# Mutating an antibody Fv against ribosomal protein uL23

The target is bacterial uL23, a protein of the large ribosomal subunit.

Target sequence: MAELKGVYEHIRAPLVTEKATKLNAQNKYAFWVEKRSNKIEIKKAIEAVYKVKVTSINIINMKGKSKRLRWGQEGRKSSWKKAFVTLKEGDQIKIT

The binder is an antibody Fv with a heavy chain (HC) and a light chain (LC).

Starting sequences: VH: QVQLVQSGAEVKKPGASVKVSCKASGYTFTFYYINWVRQATGQGLEWMGWMNPYYGITGYAQKFQGRVTMTRNTSISTAYMELSSLRSEDTAVYYCARLYYDEDDPYPYYLDVWGQGTTVTVSS VL: QSVLTQPPSVSAAPGQKVTISCSGSSSNIGKDEVYWYQQLPGTAPKLLIYSNDERPSGIPDRFSGSKSGTSATLGITGLQTGDEADYYCGTPDFSRGARVVFGGGTKLTVL

This is the structural model for those sequences.
Amino acid sequence: MAELKGVYEHIRAPLVTEKATKLNAQNKYAFWVEKRSNKIEIKKAIEAVYKVKVTSINIINMKGKSKRLRWGQEGRKSSWKKAFVTLKEGDQIKIT
Amino acid sequence: QVQLVQSGAEVKKPGASVKVSCKASGYTFTFYYINWVRQATGQGLEWMGWMNPYYGITGYAQKFQGRVTMTRNTSISTAYMELSSLRSEDTAVYYCARLYYDEDDPYPYYLDVWGQGTTVTVSS
Amino acid sequence: QSVLTQPPSVSAAPGQKVTISCSGSSSNIGKDEVYWYQQLPGTAPKLLIYSNDERPSGIPDRFSGSKSGTSATLGITGLQTGDEADYYCGTPDFSRGARVVFGGGTKLTVL
């Protein structure tokens, strides 16, 4: 079973900010995921790591924040991908 | 003012365990990961792992897997690191540090506030 | 063995400039931002540079950072004796979980 070995190819970290934790009442959890990962890969990774069932995933491609470069040019910080994951009723990310 | 205050120095014998505490103040404890980093005398920084205070989940460096436990008590905003089966090589200063990130831009992803350190000496 | 490679020591005279390199890989510096920490003797590390090239409040502009490819550089100009410290680069490495990896550290001596 190599699921843990490959899971970090898709999942960077759960997001625990105030905004992200408010979604937990709707059994939704926010994750920072790898840019190249698709819904199927993310679902399998989360189910393997947290031993839960995922019923849906909503992915958002986030643009990096603007930053001013030399010569007045505008640049951007790196883009990143956020996933909102809904768990099967009764499942939750462990909180002890 | 954001602050991490650690428990005092410890002297232990080989084979024992040590539990270091790290009390947070000046921010919402559950919104930021706590990392543990150690440093033997004259050596570099060695990352031990992180603990997510909201979920209580952890990620440990492979070297410490099976010997380290990172926990917390959210009611008193305190993180703990316990290292078991101590050896003389575990003699080091142990730091807790807060992992900063922005919910809309997680690429600021750095240890912004460090505790003062806890010296653990393992000797027979 | 540190994941990120730094020279073990550097030295220069007061007033001079020094650079400290940090070499990583495509799984860390190549994908993620680099941080620099200053550790004065007997103290905890202190954040010096974040997000490759940004300074926290209170860090003078004679400290600078840059990143190119899988390598990063800390620059220090106008060296002062108070700059004698150990300097560490750090970065996330998500290839094996949300790990933080450090360089081996560079001892700066101001002669």

Numbering runs sequentially along each chain. Binder residues carry an HC or LC prefix, and unprefixed residues belong to the target.

The site includes the stretch from R12 to T21, the aromatic residues W32 and W80, and charged side chains such as E34, K65 and K77. All structures and binding outcomes here are computed, and none comes from an assay. Each trial mutates the running best, initially the starting design, and is compared with it.

## Trial 1

The variant with HC D105W and LC F94Q is predicted to be a weaker binder. HC D105 lies against K65 and forms a salt bridge with K77, while LC F94 rests on R12 and W32. The variant cannot be placed reliably, and losing either the charge or the ring could be responsible.

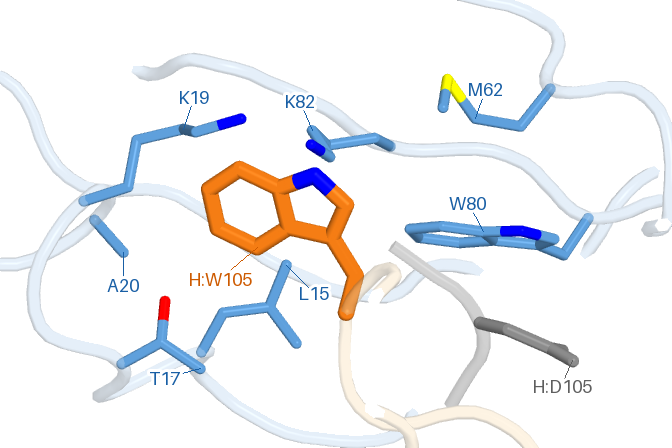
HC D105W is laid onto the earlier pose near M62, W80 and K82, with the old side chain gray, the new one orange and target residues blue. Throughout, dashed lines are the polar contacts of just the one model drawn; only those that persist from model to model count as bonds in the text.

## Trial 2

The predicted effect of LC F94W on binding is unfavorable. No dependable pose emerges. Tryptophan keeps the aromatic character, so its larger ring may fit less well against R12 and W32.

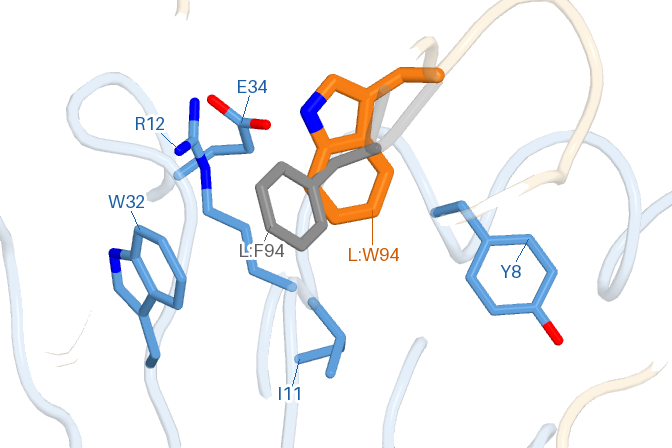
LC F94W is laid onto the earlier pose near R12, W32 and E34.

## Trial 3

The mutation is HC F31D, and the computed verdict is that it destabilizes binding. The phenylalanine lies against T17 and E18, while the aspartate's placement is uncertain. In this particular design, the ring's packing may help hold the binder in position.

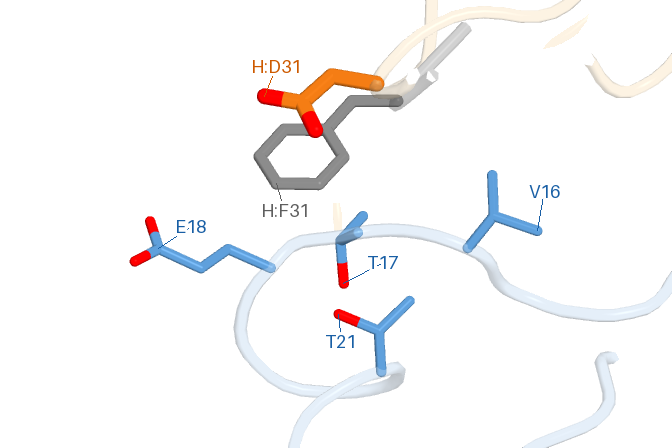
HC F31D is laid onto the earlier pose near V16, T17 and E18.

## Trial 4

HC N52R modifies the binder, and its predicted affinity falls sharply. The asparagine only grazes P14 and V16, and the variant has no trustworthy pose. A long, charged side chain probably suits this nonpolar patch poorly.

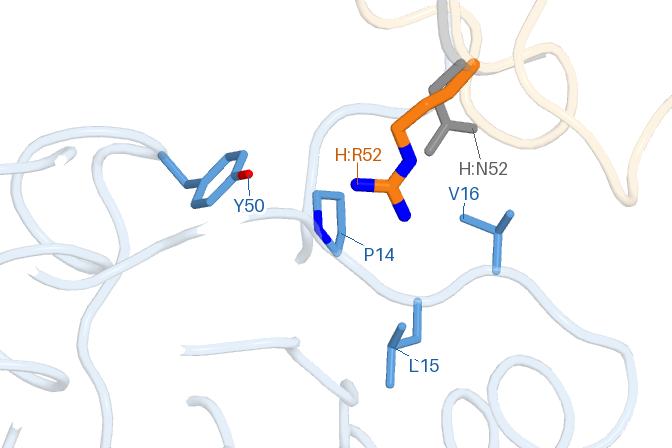
HC N52R is laid onto the earlier pose near P14, V16 and Y50.

## Trial 5

With HC Y33V and LC D32E, the Fv is modelled as a much poorer binder. HC Y33 hydrogen-bonds to the P14 backbone and packs against P14 and V16, while LC D32 forms a salt bridge with R12. Valine cannot supply that hydrogen bond, and glutamate keeps the charge but extends its reach. With the new geometry unresolved, either could matter.

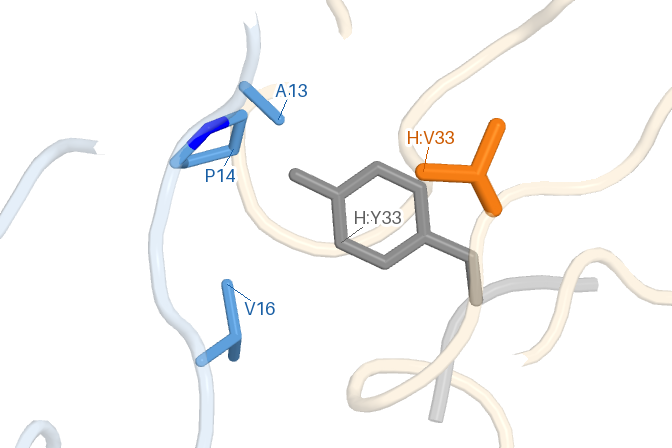
HC Y33V is shown with A13, P14 and V16.

## Trial 6

Together, LC E54M and LC S95Y have an unfavorable effect on predicted binding. LC E54 only skims K77, as LC S95 does Y8, and the variant yields no convincing pose. Such marginal contacts do not explain the loss.

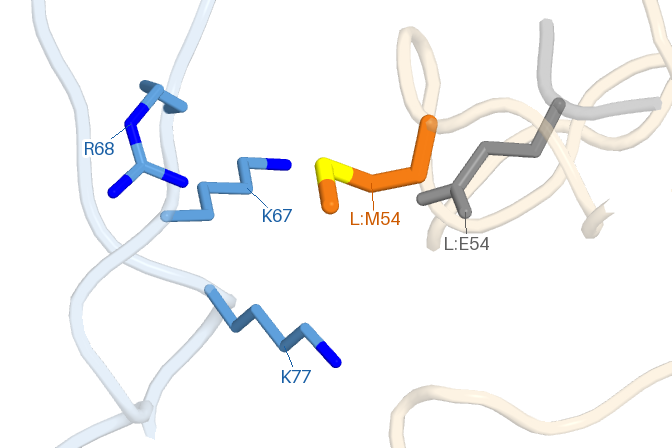
LC E54M is shown with K67, R68 and K77.

## Trial 7

The mutations are HC N52L and LC S95D, and the pair is predicted to stabilize binding. HC L52 packs against P14 and V16, which the asparagine hardly reaches. LC D95 trades a faint contact with Y8 for a position near the like-charged E34. Elsewhere, HC F31 gains contact with V16 and LC R99 with A13, while HC Y33 loses V16 and HC E103 loses K19.

Leucine on a nonpolar patch is the more plausible benefit, although neither mutation is tested alone. Both are carried forward in the new running best.

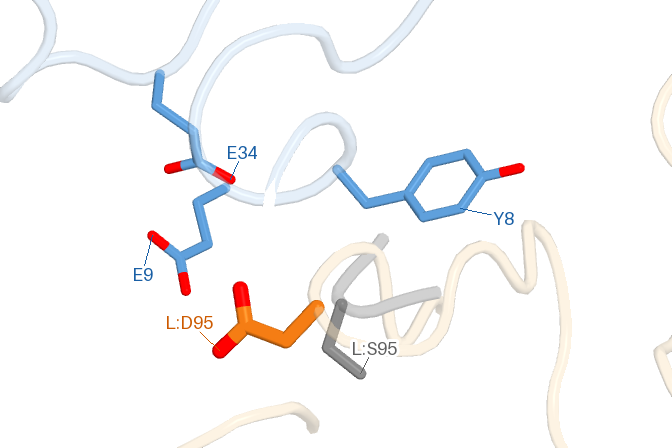
LC S95D is shown with Y8, E9 and E34.

## Trial 8

When HC T30W is introduced, predicted affinity holds about steady. Threonine and tryptophan both merely brush V16, so the added bulk appears to find little to grip. The mutation is not kept.

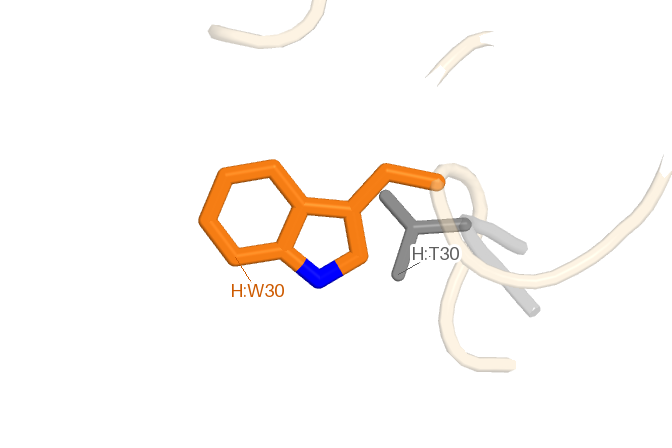
HC T30W is shown with no target residue close enough to draw.

## Trial 9

The variant carrying LC K31L and LC G97L is expected to bind less well. LC K31 forms a salt bridge with E34 despite sitting near the positive R12 and R36, whereas leucine makes no lasting contact. LC L97 packs against Y8, which glycine scarcely meets, but LC R99 loses its contact with A13. The lost salt bridge may outweigh the new packing.

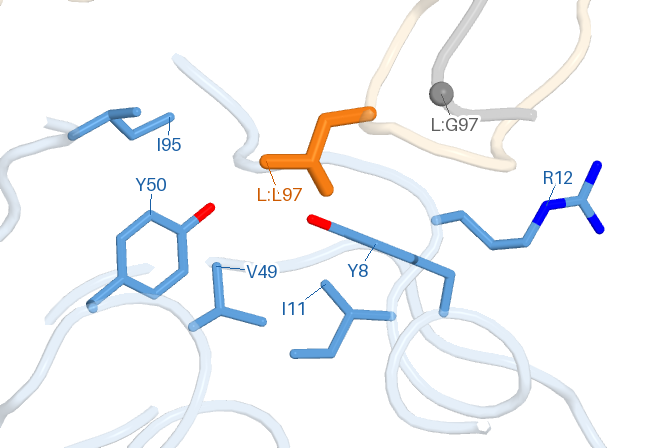
LC G97L is shown near Y8, I11 and R12, with the old binder laid onto the new pose.

## Trial 10

The computed effect of HC P108D with LC K31Y on binding is unfavorable. HC D108 gains a salt bridge with K77 where proline has no consistent contact. LC Y31 leans on R12 and hydrogen-bonds to E34, replacing the lysine's salt bridge. As in trial 9, giving up that charge pair may be costly, though a second mutation clouds both comparisons.

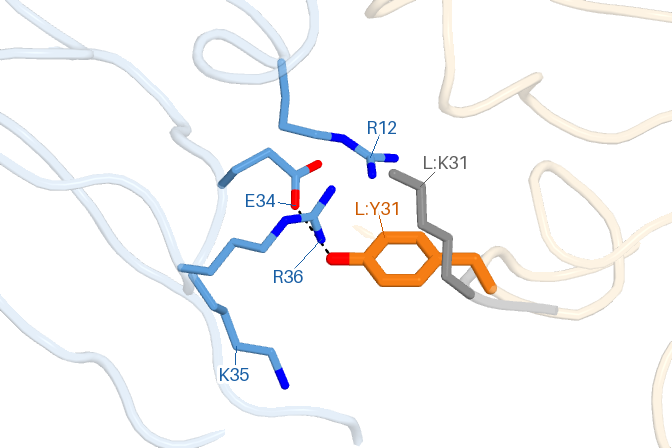
LC K31Y is shown with R12, E34 and R36.

## Trial 11

The mutations are HC Y101V and HC E103Q, and the predicted verdict is roughly neutral for binding. HC Y101 packs against L15 and hydrogen-bonds to the V16 backbone, while valine only just reaches L15. HC Q103 keeps the glutamate's packing against T17 and adds a hydrogen bond to it. A loss and a gain may cancel, and neither mutation is kept.

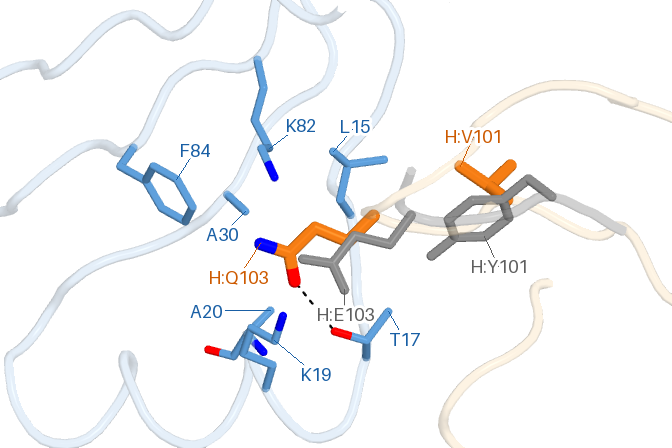
HC Y101V and HC E103Q are shown with L15, T17 and K19.

## Trial 12

HC F31W and HC Y33G alter the binder, and its modelled affinity drops steeply. HC F31 covers V16, T17 and E18, and HC Y33 bonds to the P14 backbone. No reliable pose shows what replaces these contacts. The resemblance to trial 5 points toward the missing tyrosine, but the bulkier tryptophan may contribute.

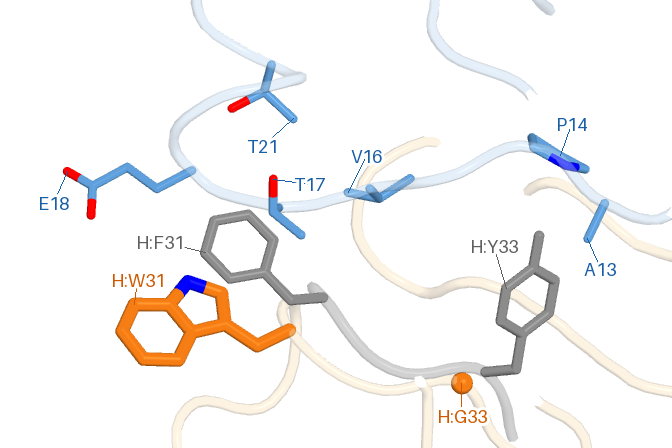
HC F31W and HC Y33G are laid onto the earlier pose near P14, V16, T17 and E18.

## Trial 13

Variant HC F31D is predicted to behave as an improved binder. Aspartate gives up the ring's packing on V16, T17 and E18, retaining only a light touch on V16. HC Y54 now rests on A20 and exchanges its packing against T21 for hydrogen bonds to that residue's side chain and backbone, while HC Y55 loses V16.

The same mutation is unfavorable in trial 3, before HC N52L and LC S95D are present. Perhaps the leucine's hold on P14 and V16 makes the ring dispensable, so a mutation's value can depend on its background. HC F31D joins the running best.

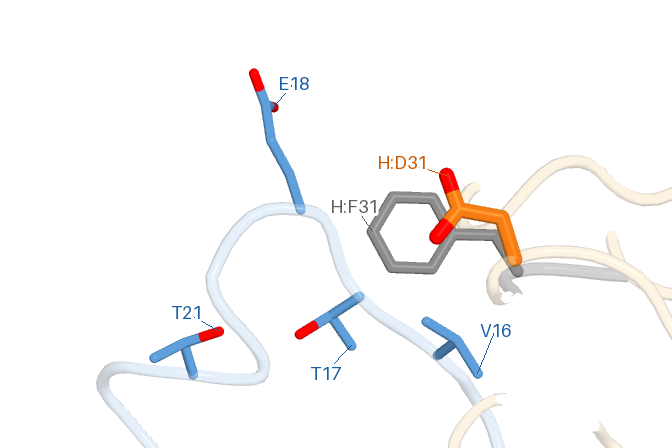
HC F31D is shown with V16, T17, E18 and T21.

## Trial 14

The expected effect of LC F94M and LC G97R on binding is strongly unfavorable. Methionine removes the ring that lies against R12 and W32, and arginine adds bulk and charge where glycine just skirts Y8. The new pose is uncertain, but the result fits a preference for LC F94, as in trials 1 and 2.

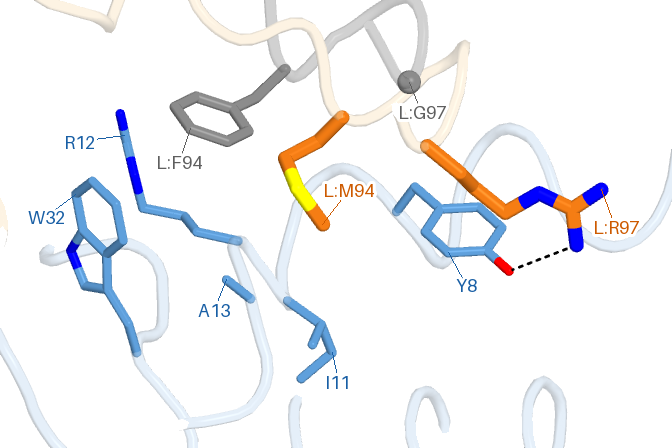
LC F94M and LC G97R are shown with Y8, R12 and W32.

## Trial 15

The mutations are HC Y33G and HC I57L, and they are computed to destabilize binding greatly. Glycine loses the bond to the P14 backbone, and HC L57 lies on T21 rather than the isoleucine's P14, Y50 and I93. The pose shifts, taking HC Y54 off V16 and A20 and bringing HC Y101 onto T17 and E18. Losing the tyrosine may release an anchor, though the leucine's share is unknown.

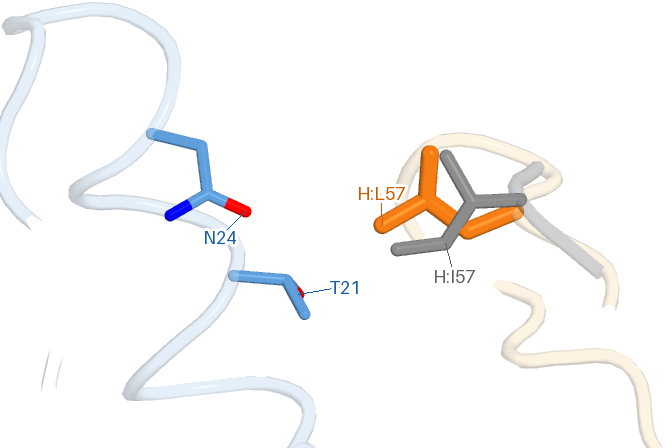
HC I57L is shown near T21 and N24, with the old binder laid onto the new pose.

## Trial 16

HC E103R and LC R99Y modify the binder, and its predicted affinity rises. HC E103 packs against T17 and E18 and bonds to the E18 backbone, but brings two negative charges together. Arginine still touches E18 and hydrogen-bonds to the V16 and T17 backbones. LC Y99 preserves the old side chain's bond to the R12 backbone and its packing against A13.

Elsewhere, HC D105 loses its K77 salt bridge but gains hydrogen bonds to W80 and the K65 backbone, and HC Y107 gains one to R12. HC Y55 loses contact with I95, and HC R72 its bond to T96. Relief of repulsion near E18 is a plausible cause, though the mutations are not separated. Both are kept.

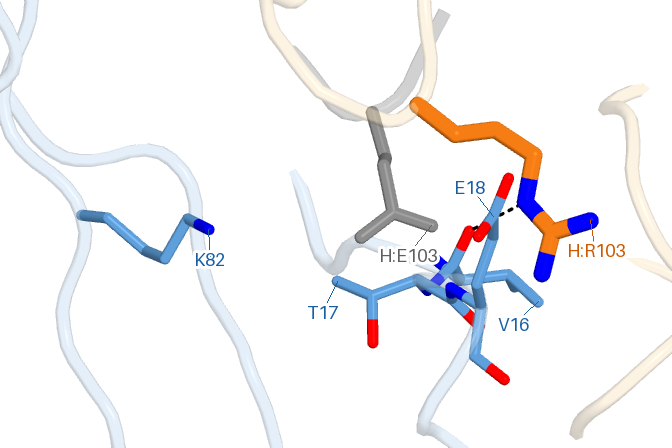
HC E103R is shown with V16, T17 and E18.

## The overall best design

The trial 16 variant is the overall best, carrying HC F31D, HC N52L, HC E103R, LC S95D and LC R99Y. It is predicted to bind far better than the start, with moderate confidence in the modelled interface.

Final sequences: VH: QVQLVQSGAEVKKPGASVKVSCKASGYTFTDYYINWVRQATGQGLEWMGWMLPYYGITGYAQKFQGRVTMTRNTSISTAYMELSSLRSEDTAVYYCARLYYDRDDPYPYYLDVWGQGTTVTVSS VL: QSVLTQPPSVSAAPGQKVTISCSGSSSNIGKDEVYWYQQLPGTAPKLLIYSNDERPSGIPDRFSGSKSGTSATLGITGLQTGDEADYYCGTPDFDRGAYVVFGGGTKLTVL

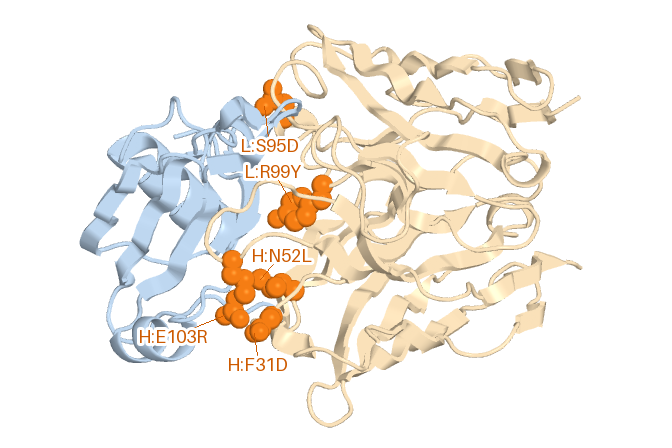
The whole final complex shows the target in pale blue and the binder in pale orange, with side chains that differ from the start as orange spheres.

## What uL23 wants from a binder

The predictions favor nonpolar packing around P14 and V16, supplied by HC L52, HC Y54 and HC I57, together with side chains that hydrogen-bond to the target's backbone, including HC Y33 and HC R103. Around W32 they favor rings: LC F94, HC P106, HC Y107 and HC Y109, of which only the first is varied. The best design also pairs LC K31 with E34, LC D32 with R12, and HC D102 and HC D104 with K65.

The predictions argue against arginine at HC 52 and against replacing LC F94, even with tryptophan. They also disfavor removing HC Y33 or the charge of LC K31, although that evidence comes from paired mutations. Aspartate at HC 31 is favored only in the background containing HC L52 and LC D95, so it should be judged together with them.